# Antibody variants against the thiamine biosynthesis protein ThiS

The target is the thiamine biosynthesis protein ThiS from Vibrionaceae.

Target sequence: MTTTTAIQIRVNDKPVEIPADDTTLSALLTQLAMPLDATAVALNDEIVARSAWDATVLSAGDRIALFQAIAGG

Starting antibody Fv, with its heavy and light chains each numbered sequentially: VH: QVQLVQSGAEVKKPGASVKVSCKASGYTFEKYYMNWMRQAPGQGLEWMGWIHLYLGIATYADKFQGRVTFTLDTSISTAYMELSRLRSDDTAVYYCARGITPDDFYRNNSAIWGQGTLVTVSS VL: DVVMTQSPLSLPVTLGQPASISCRSSQSVLDSDGKNYLHWYLQKPGQSPQLLIYLASNRASGVPDRFSGSGSGTDFTLKISRVEAEDVGVYYCMQGLHVPYTFGQGTKLEIK

Predicted starting complex, target first:
């Protein structure tokens, strides 16, 4: 089997490749230089809390929505 | 050589809007982000926000939320900053800036700056 | 917001002498990746700011060896080993970890 060093996901409807050796949401946000304290994330239409980003592993074809988190009152 | 060229100076009345353009020369526009800063006369630098040049996602400083909009026209390698409901204390030089390489993306630094656009808001 | 405090705000220096500028942040700018997201810029009179030092201690391309940066966490220093006439301007530190990204007040370096 040909080894793939990256997987492809969709972020805001755009293709993004991430290294296969670290496919967490945290790694994705770092790769995209997203400000962690100001970013909200949905994975396949479900919100993912910041406390779960380090443990959330992405698969090829996953759909990620990123948007600015507004501090709720 | 990568260069950021901004639109010319503007004079506006309070309540108006201004849209500043920032055109990148060079070939890899979409692999970076663009920061926007401003500097009031005789004052320090203030970060307004940034826009991801591939994803189009913007992050705005809270102070400007609701008044500023960042947009892109990737067909001409140009980023825009529009500031609405202008006040006299919005008088400043506005700058766009980005990193030198895509890896600067992860460093949150700005190595290439536009020449600045003076926006004067006066009654 | 993270407050960046520079000292001194005015720095008259004799040509050829060393200069040192302090920058302190109200919160740590050291990230879990082990990097300090602290950058230094110089704004020469009438010009746009230019990057001097990124990630606390790395010189940007084309920046002379006489510029060096040091520090970690909340306390950072920019040093110029021998000030030249072309070094005149306002020096800003900037943190790039916590939104909103913030600048110090600036240090105006002048030749006396």
């Amino acid at each position: 089997m040909t080894t793939t060093t990256a997987i492809q996901i969709r972020v805001n409807d755009k293709p993004v490749e991430i290294p296969a050796d670290d496919t967490t949401l945290s790694a994705l946000l770092t790769q995209l230089a997203m400000p962690l304290d100001a970013t909200a994330v949905a994975l396949n239409d479900e919100i993912v809390a910041r406390s779960a980003w380090d443990a959330t592993v992405l698969s090829a074809g996953d759909r990620i929505a990123l948007f600015q988190a507004i501090a709720g009152g | 050589q990568v260069q950021l060229v901004q639109s010319g100076a503007e004079v506006k009345k309070p309540g108006a809007s201004v849209k500043v353009s920032c055109k990148a020369s060079g070939y890899t526009f979409e692999k970076y982000y663009m920061n926007w800063m401003r500097q009031a006369p005789g004052q320090g630098l203030e970060w307004m926000g940034w826009i991801h040049l591939y994803l189009g996602i913007a992050t705005y400083a809270d102070k400007f939320q609701g008044r500023v909009t960042f947009t892109l026209d990737t067909s001409i390698s140009t980023a825009y900053m529009e500031l609405s409901r202008l006040r006299s204390d919005d008088t400043a030089v506005y700058y766009c800036a980005r990193g030198i390489t895509p890896d600067d993306f992860y460093r949150n630094n700005s190595a290439i700056w536009g020449q600045g656009t003076l926006v004067t808001v006066s009654s | 917001d993270v407050v960046m405090t520079q000292s001194p705000l005015s720095l008259p220096v004799t040509l050829g002498q060393p200069a040192s500028i302090s920058c302190r942040s109200s919160q740590s700018v050291l990230d879990s990746d082990g990097k300090n997201y602290l950058h230094w810029y110089l704004q020469k009179p009438g010009q746009s700011p230019q990057l001097l030092i990124y990630l606390a201690s790395n010189r940007a391309s084309g920046v002379p060896d006489r510029f060096s940066g040091s520090g970690s966490g909340t306390d950072f220093t920019l040093k110029i080993s021998r000030v030249e006439a072309e070094d005149v301007g306002v020096y800003y530190c900037m943190q790039g970890l916590h939104v909103p990204y913030t600048f110090g007040q600036g240090t105006k370096l002048e030749i006396k």

All structures and outcomes here are computational predictions, and none has been tested in the lab.

## 1. Heavy L55F

Heavy L55F scores below its parent, the starting design. The leucine sits in CDR-H2 and rests against target V11, K14 and L32, where a strand region meets a helix. With phenylalanine, the calculation cannot place the antibody reliably, so there are no new contacts to read. A rigid ring may fit this spot less well than a smaller, branched side chain. Leucine stays.

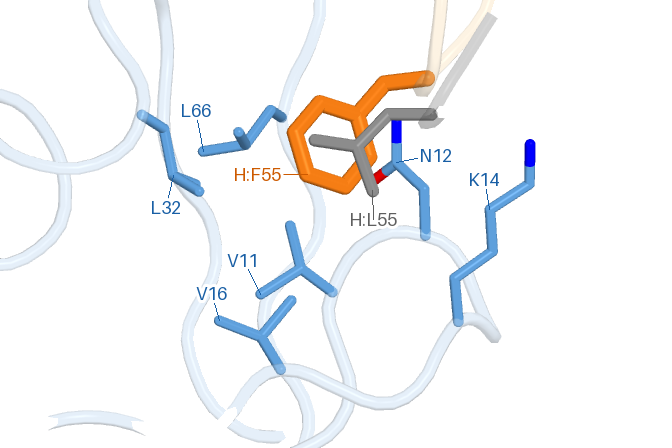
Heavy L55F near target V11, K14 and L32, with the old side chain in gray, the new one in orange and target residues in blue. The close-ups each come from a single predicted structure, whose polar contacts are dashed; some don't hold up in repeat predictions, and the text doesn't count them.

## 2. Heavy I57Y/F105D

The calculation favors heavy I57Y/F105D, which becomes the new parent. In CDR-H2, heavy I57 touches target N12 and L66. Tyrosine leaves N12 but spreads across target M34, T39, L66, F67 and Q68, and hydrogen bonds to T39. A ring with a polar tip is a natural match for such a mix of greasy and polar residues.

In CDR-H3, heavy F105 has no lasting contact with the target, whereas the aspartate lies against target A33. Elsewhere, the backbone of heavy Y54 loses its hydrogen bond to target K14. The tyrosine's wider reach is a plausible source of the gain, but this design cannot separate the two mutations.

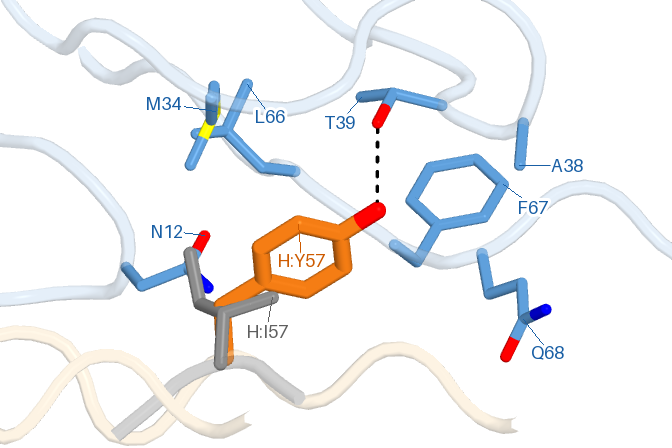
Heavy I57Y among target N12, M34, T39, L66, F67 and Q68.

## 3. Heavy L55Y

Heavy L55Y is disfavored, and the parent stands. Tyrosine keeps leucine's contacts with target V11, K14 and L32 and also reaches V16. Next door, however, heavy Y54 loses its hydrogen bond to the backbone of target P15. The larger side chain may nudge the loop out of position, so touching more of the target need not mean fitting it better.

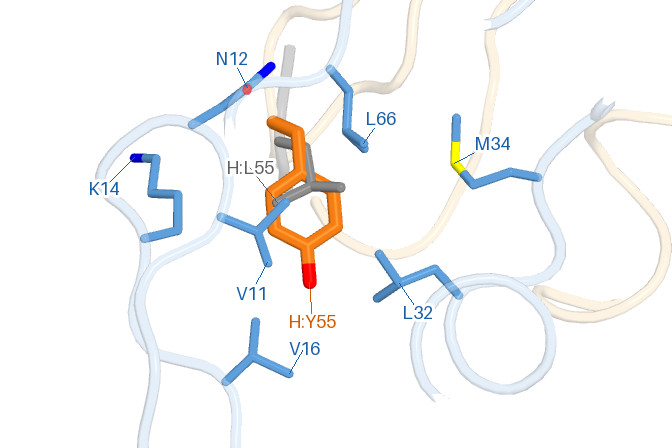
Heavy L55Y beside target V11, K14, V16 and L32.

## 4. Light H98K

With light H98K, the design scores above the parent, and the mutation is carried forward. This CDR-L3 position only grazes target D37, whether it holds histidine or lysine. The new contacts appear elsewhere: light Y101 hydrogen bonds to target D37, heavy H52 hydrogen bonds to the backbone of target L32, and heavy N108 meets target P35.

A positive charge near the acidic D37 might help the antibody settle into place. No salt bridge is seen, though, and the lysine's own contacts do not explain the gain.

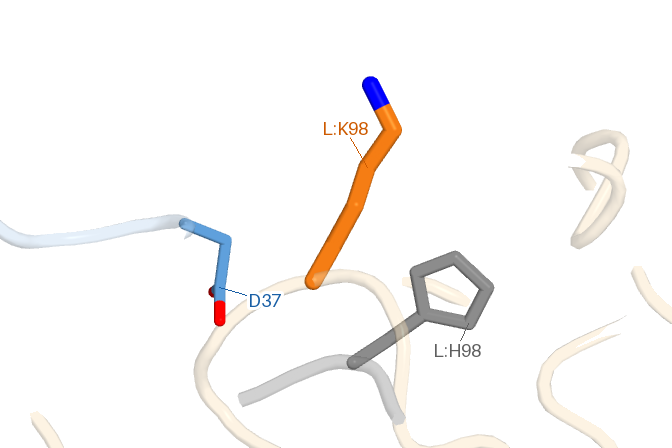
Light H98K and target D37.

## 5. Heavy Y33D

Heavy Y33D scores far below the parent. The CDR-H1 tyrosine lies against target M34 and P35, while aspartate finds no stable partner. Other positions shift too: heavy N108 leaves target P35, light Y101 loses its hydrogen bond to target D37, and heavy Y57 stops packing against target T39, although it gains a hydrogen bond to the backbone of Q68.

Methionine and proline offer nonpolar surfaces that suit an aromatic ring. A short, charged side chain is probably unable to cover them.

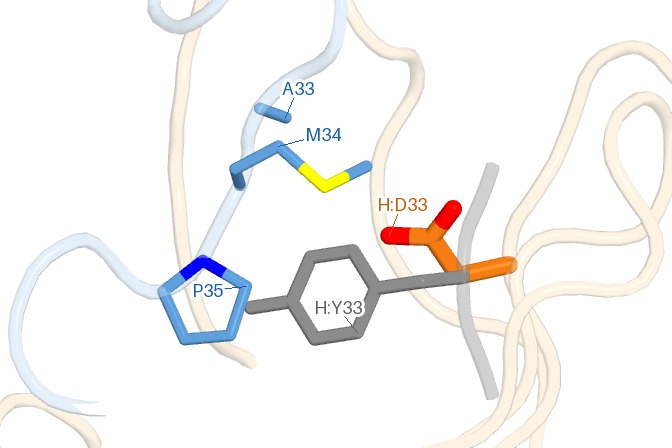
Heavy Y33D next to target A33, M34 and P35.

## 6. Heavy L55Q / light Y101F

The pairing of heavy L55Q / light Y101F is strongly disfavored. In the parent, heavy L55 sits against target V11, K14 and L32, and light Y101 in CDR-L3 both touches and hydrogen bonds to target D37. The mutant yields no trustworthy model of the complex. Glutamine brings a polar amide to a largely greasy patch, and phenylalanine lacks tyrosine's hydrogen-bonding hydroxyl. Either change, or both, could be responsible.

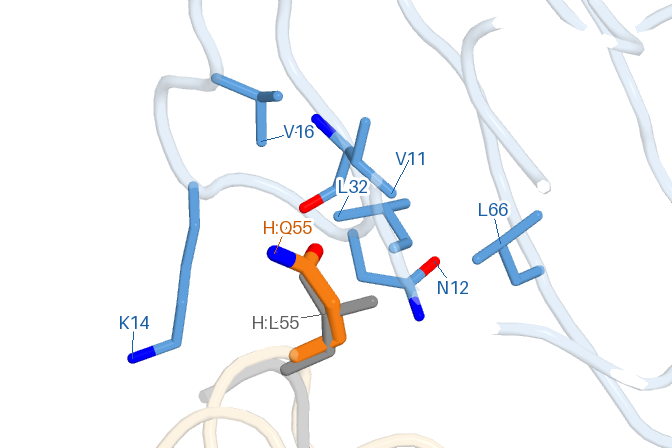
Heavy L55Q with target V11, K14 and L32.

## 7. Heavy Y57L

Heavy Y57L on its own scores far below the parent. The parent's tyrosine covers target M34, T39, L66 and F67, with hydrogen bonds to T39 and the backbone of F67. Leucine retains only the packing against L66 and F67, and heavy Q65 also loses a hydrogen bond to target Q68. Being hydrophobic is apparently not enough here: the site seems to reward tyrosine's reach and its ability to form hydrogen bonds.

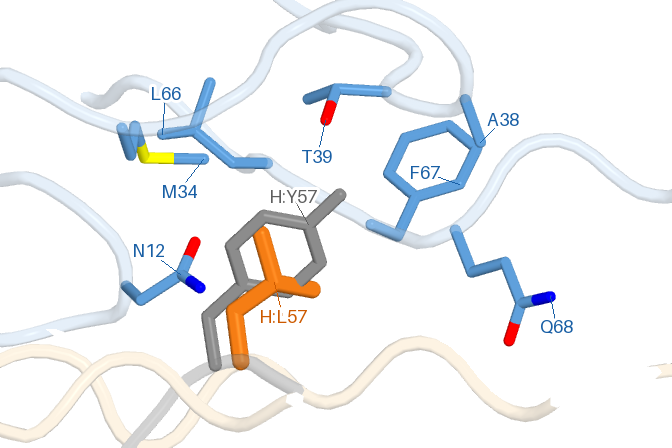
Heavy Y57L among target M34, T39, L66 and F67.

## 8. Heavy Y57M/N108I

The calculation disfavors heavy Y57M/N108I. Methionine reaches target M34, L66, F67 and Q68, but lacks the tyrosine's hydrogen bonds to T39 and the F67 backbone. In CDR-H3, isoleucine gives up the contact that heavy N108 makes with target P35.

Heavy Y106 picks up target A33, but heavy Y33 comes away from target M34 and P35, and heavy H52 loses its bond to the target L32 backbone. A flexible nonpolar chain seems to replace only part of what tyrosine does, though either mutation may contribute to the drop.

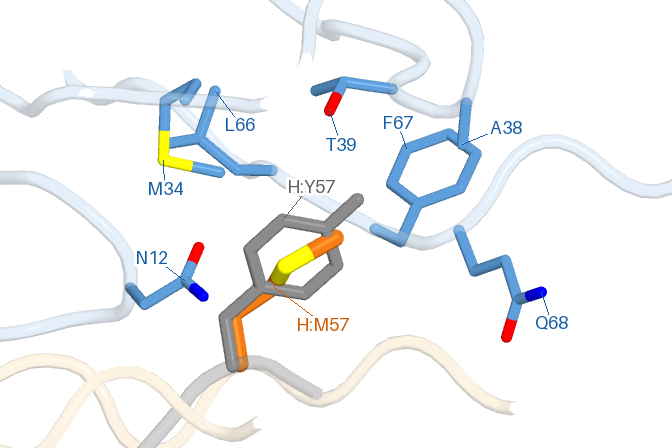
Heavy Y57M alongside target M34, T39, L66, F67 and Q68.

## 9. Heavy Y54R / light V99N

Together, heavy Y54R / light V99N score far below the parent. Heavy Y54 in CDR-H2 lies against target K14 and hydrogen bonds to the backbone of P15. Light V99 in CDR-L3 touches target A38 and bonds to D37 through its own backbone.

The mutant's placement is too uncertain to give contacts. Arginine would put a positive charge beside target K14, and asparagine a polar group beside target A38, but the effects cannot be told apart.

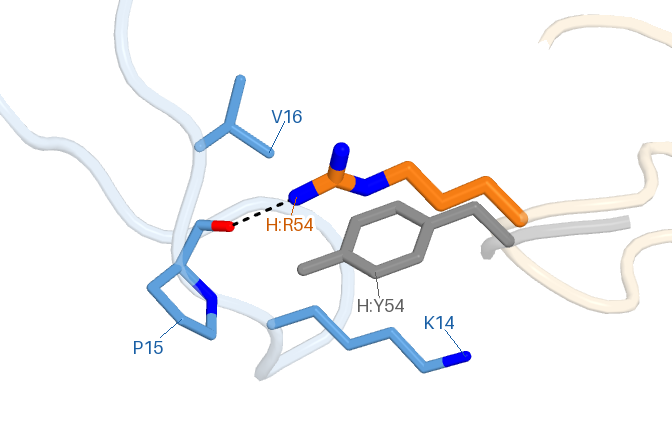
Heavy Y54R near target K14, P15 and V16.

## 10. Heavy A58Y

Heavy A58Y is heavily disfavored. Both alanine and tyrosine at this CDR-H2 position merely brush target Q68, so direct contacts do not account for the result. Farther off, heavy Y33 and W50 lose their packing against target M34, and heavy H52 loses its bond to the target L32 backbone. In exchange, heavy Y106 meets target M34 and P35, and heavy Y33 bonds to the backbone of target A33. The added bulk may indirectly rearrange the way the antibody surrounds M34.

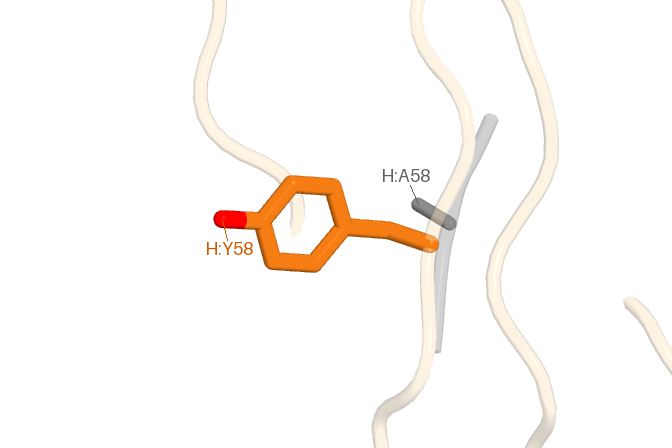
Heavy A58Y, with no target residue close enough to be drawn.

## 11. Light Y101S

Light Y101S scores below the parent. Tyrosine rests on target D37 and hydrogen bonds to it, while serine makes no persistent contact. Serine also has a hydroxyl, but presumably holds it too close to the backbone to span the gap. Heavy H52 also loses its contacts with target L32 and M34, and heavy Y57 its bond to the target F67 backbone, while heavy Y106 gains contact with target A33.

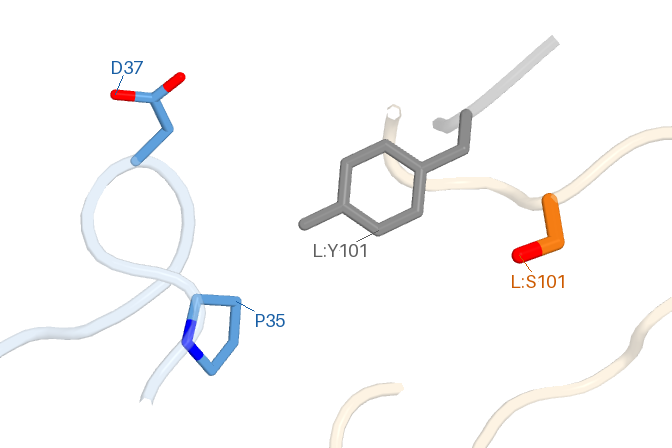
Light Y101S beside target P35 and D37.

## 12. Heavy L55F/Y57L

The calculation strongly disfavors heavy L55F/Y57L. In the parent, these positions cover target V11, K14 and L32 on one side and M34, T39, L66 and F67 on the other. The mutant settles into no dependable arrangement on the target. Each mutation is disfavored alone, and there is no sign that enlarging one side chain makes up for shrinking the other.

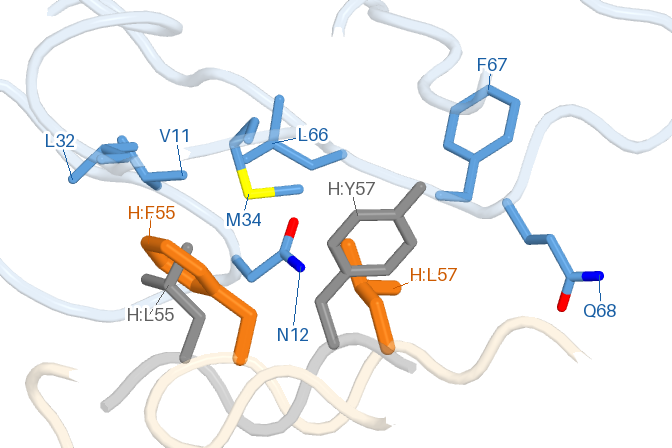
Heavy L55F/Y57L with target V11, L32, M34, L66 and F67.

## 13. Heavy Y57G

With heavy Y57G, the design scores far below the parent. Glycine has no side chain to cover target M34, T39, L66 and F67 as tyrosine does, and the complex can no longer be modelled with confidence. It may also loosen CDR-H2. The result agrees with the leucine design in suggesting that this tyrosine is an anchor.

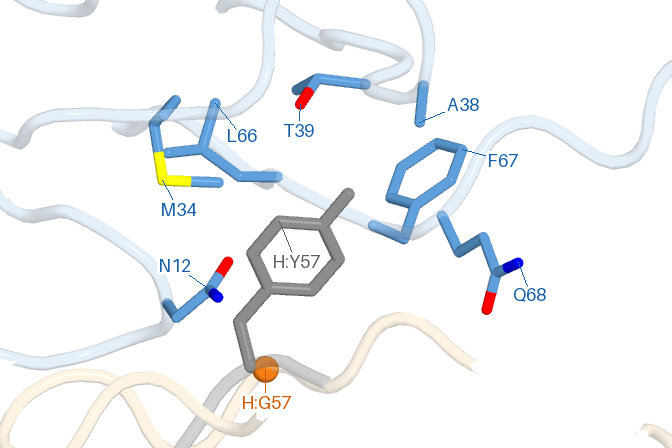
Heavy Y57G amid target M34, T39, L66 and F67.

## 14. Light V99A

Light V99A is favored by the calculation and becomes the parent. Alanine keeps valine's backbone hydrogen bond to target D37 but no longer touches A38, and heavy Q65 loses its hydrogen bond to target Q68. These losses do not explain an improvement. One possibility is that a smaller side chain lets CDR-L3 sit more comfortably, while the backbone continues to do the bonding.

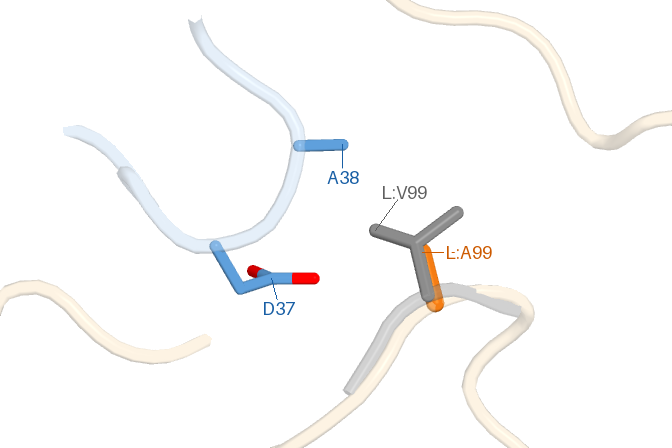
Light V99A next to target D37 and A38.

## 15. Heavy N108F / light Y101M

Heavy N108F / light Y101M scores far below the new parent. Heavy N108 only skims target P35 in this parent, and phenylalanine makes fuller contact with it. Heavy Y57 also gains contact with target Q68. Methionine, however, loses both the packing and the hydrogen bond between light Y101 and target D37. That loss is a reasonable suspect given the serine result, though the phenylalanine may carry its own cost.

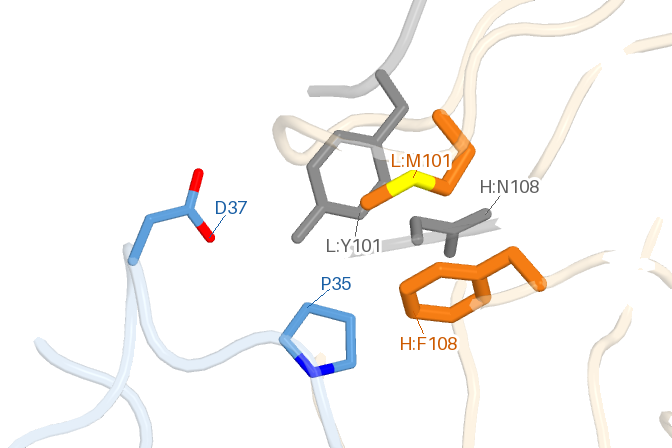
Heavy N108F / light Y101M near target P35 and D37.

## 16. Heavy L55F

Made on the current parent, heavy L55F is strongly disfavored. This time the contacts can be read: phenylalanine keeps leucine's partners, target V11, K14 and L32, and adds V16. Heavy Y57 gains contact with target Q68, but heavy H52 loses its hydrogen bond to the target L32 backbone. As with tyrosine at heavy 55, the ring touches more while a nearby hydrogen bond disappears, which suggests crowding.

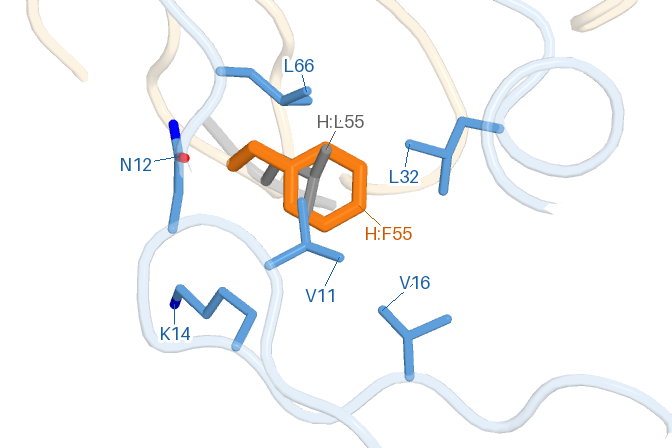
Heavy L55F alongside target V11, K14, V16 and L32.

## The best design and what ThiS wants

Design 14 is the best of the series and scores far above the start. It carries heavy I57Y/F105D and light H98K/V99A, and its interface is predicted with confidence.

Final sequence: VH: QVQLVQSGAEVKKPGASVKVSCKASGYTFEKYYMNWMRQAPGQGLEWMGWIHLYLGYATYADKFQGRVTFTLDTSISTAYMELSRLRSDDTAVYYCARGITPDDDYRNNSAIWGQGTLVTVSS VL: DVVMTQSPLSLPVTLGQPASISCRSSQSVLDSDGKNYLHWYLQKPGQSPQLLIYLASNRASGVPDRFSGSGSGTDFTLKISRVEAEDVGVYYCMQGLKAPYTFGQGTKLEIK

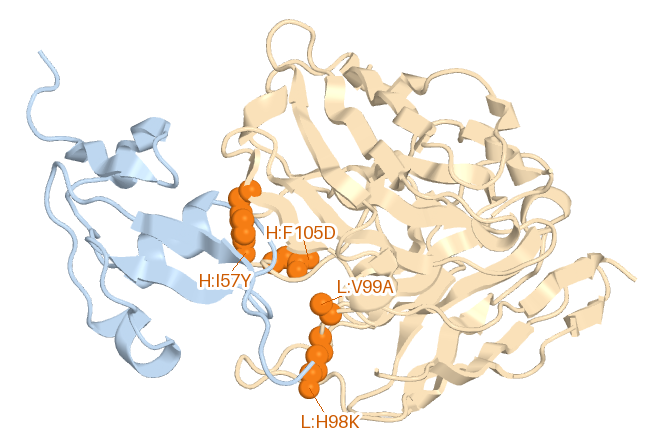
The final complex, with the target in pale blue, the antibody in pale orange and the side chains of heavy I57Y/F105D and light H98K/V99A as orange spheres.

The predictions favor an interface built around heavy CDR-H2. Heavy 57 does best as tyrosine, which spans target M34, T39, L66 and F67 and supplies hydrogen bonds. Heavy 55 does best as leucine, a medium-sized nonpolar side chain against target V11, K14 and L32. The rings of heavy Y33 and W50 cover target M34 and P35, while heavy H52 and Y54 bond to the target backbone at L32 and P15. Heavy T59 and the backbone of heavy Y60 hold target Q68.

On the light chain, the favored residues gather around target D37: tyrosine at 101 to reach it with a hydrogen bond, a small alanine at 99 that bonds through its backbone, and lysine nearby at 98.

The predictions argue against aromatic rings at heavy 55, a bulky residue at heavy 58, a short acidic residue at heavy 33, and smaller replacements for the tyrosines at heavy 57 and light 101. They favor side chains that fit their own patch of ThiS while leaving their neighbors' main contacts in place.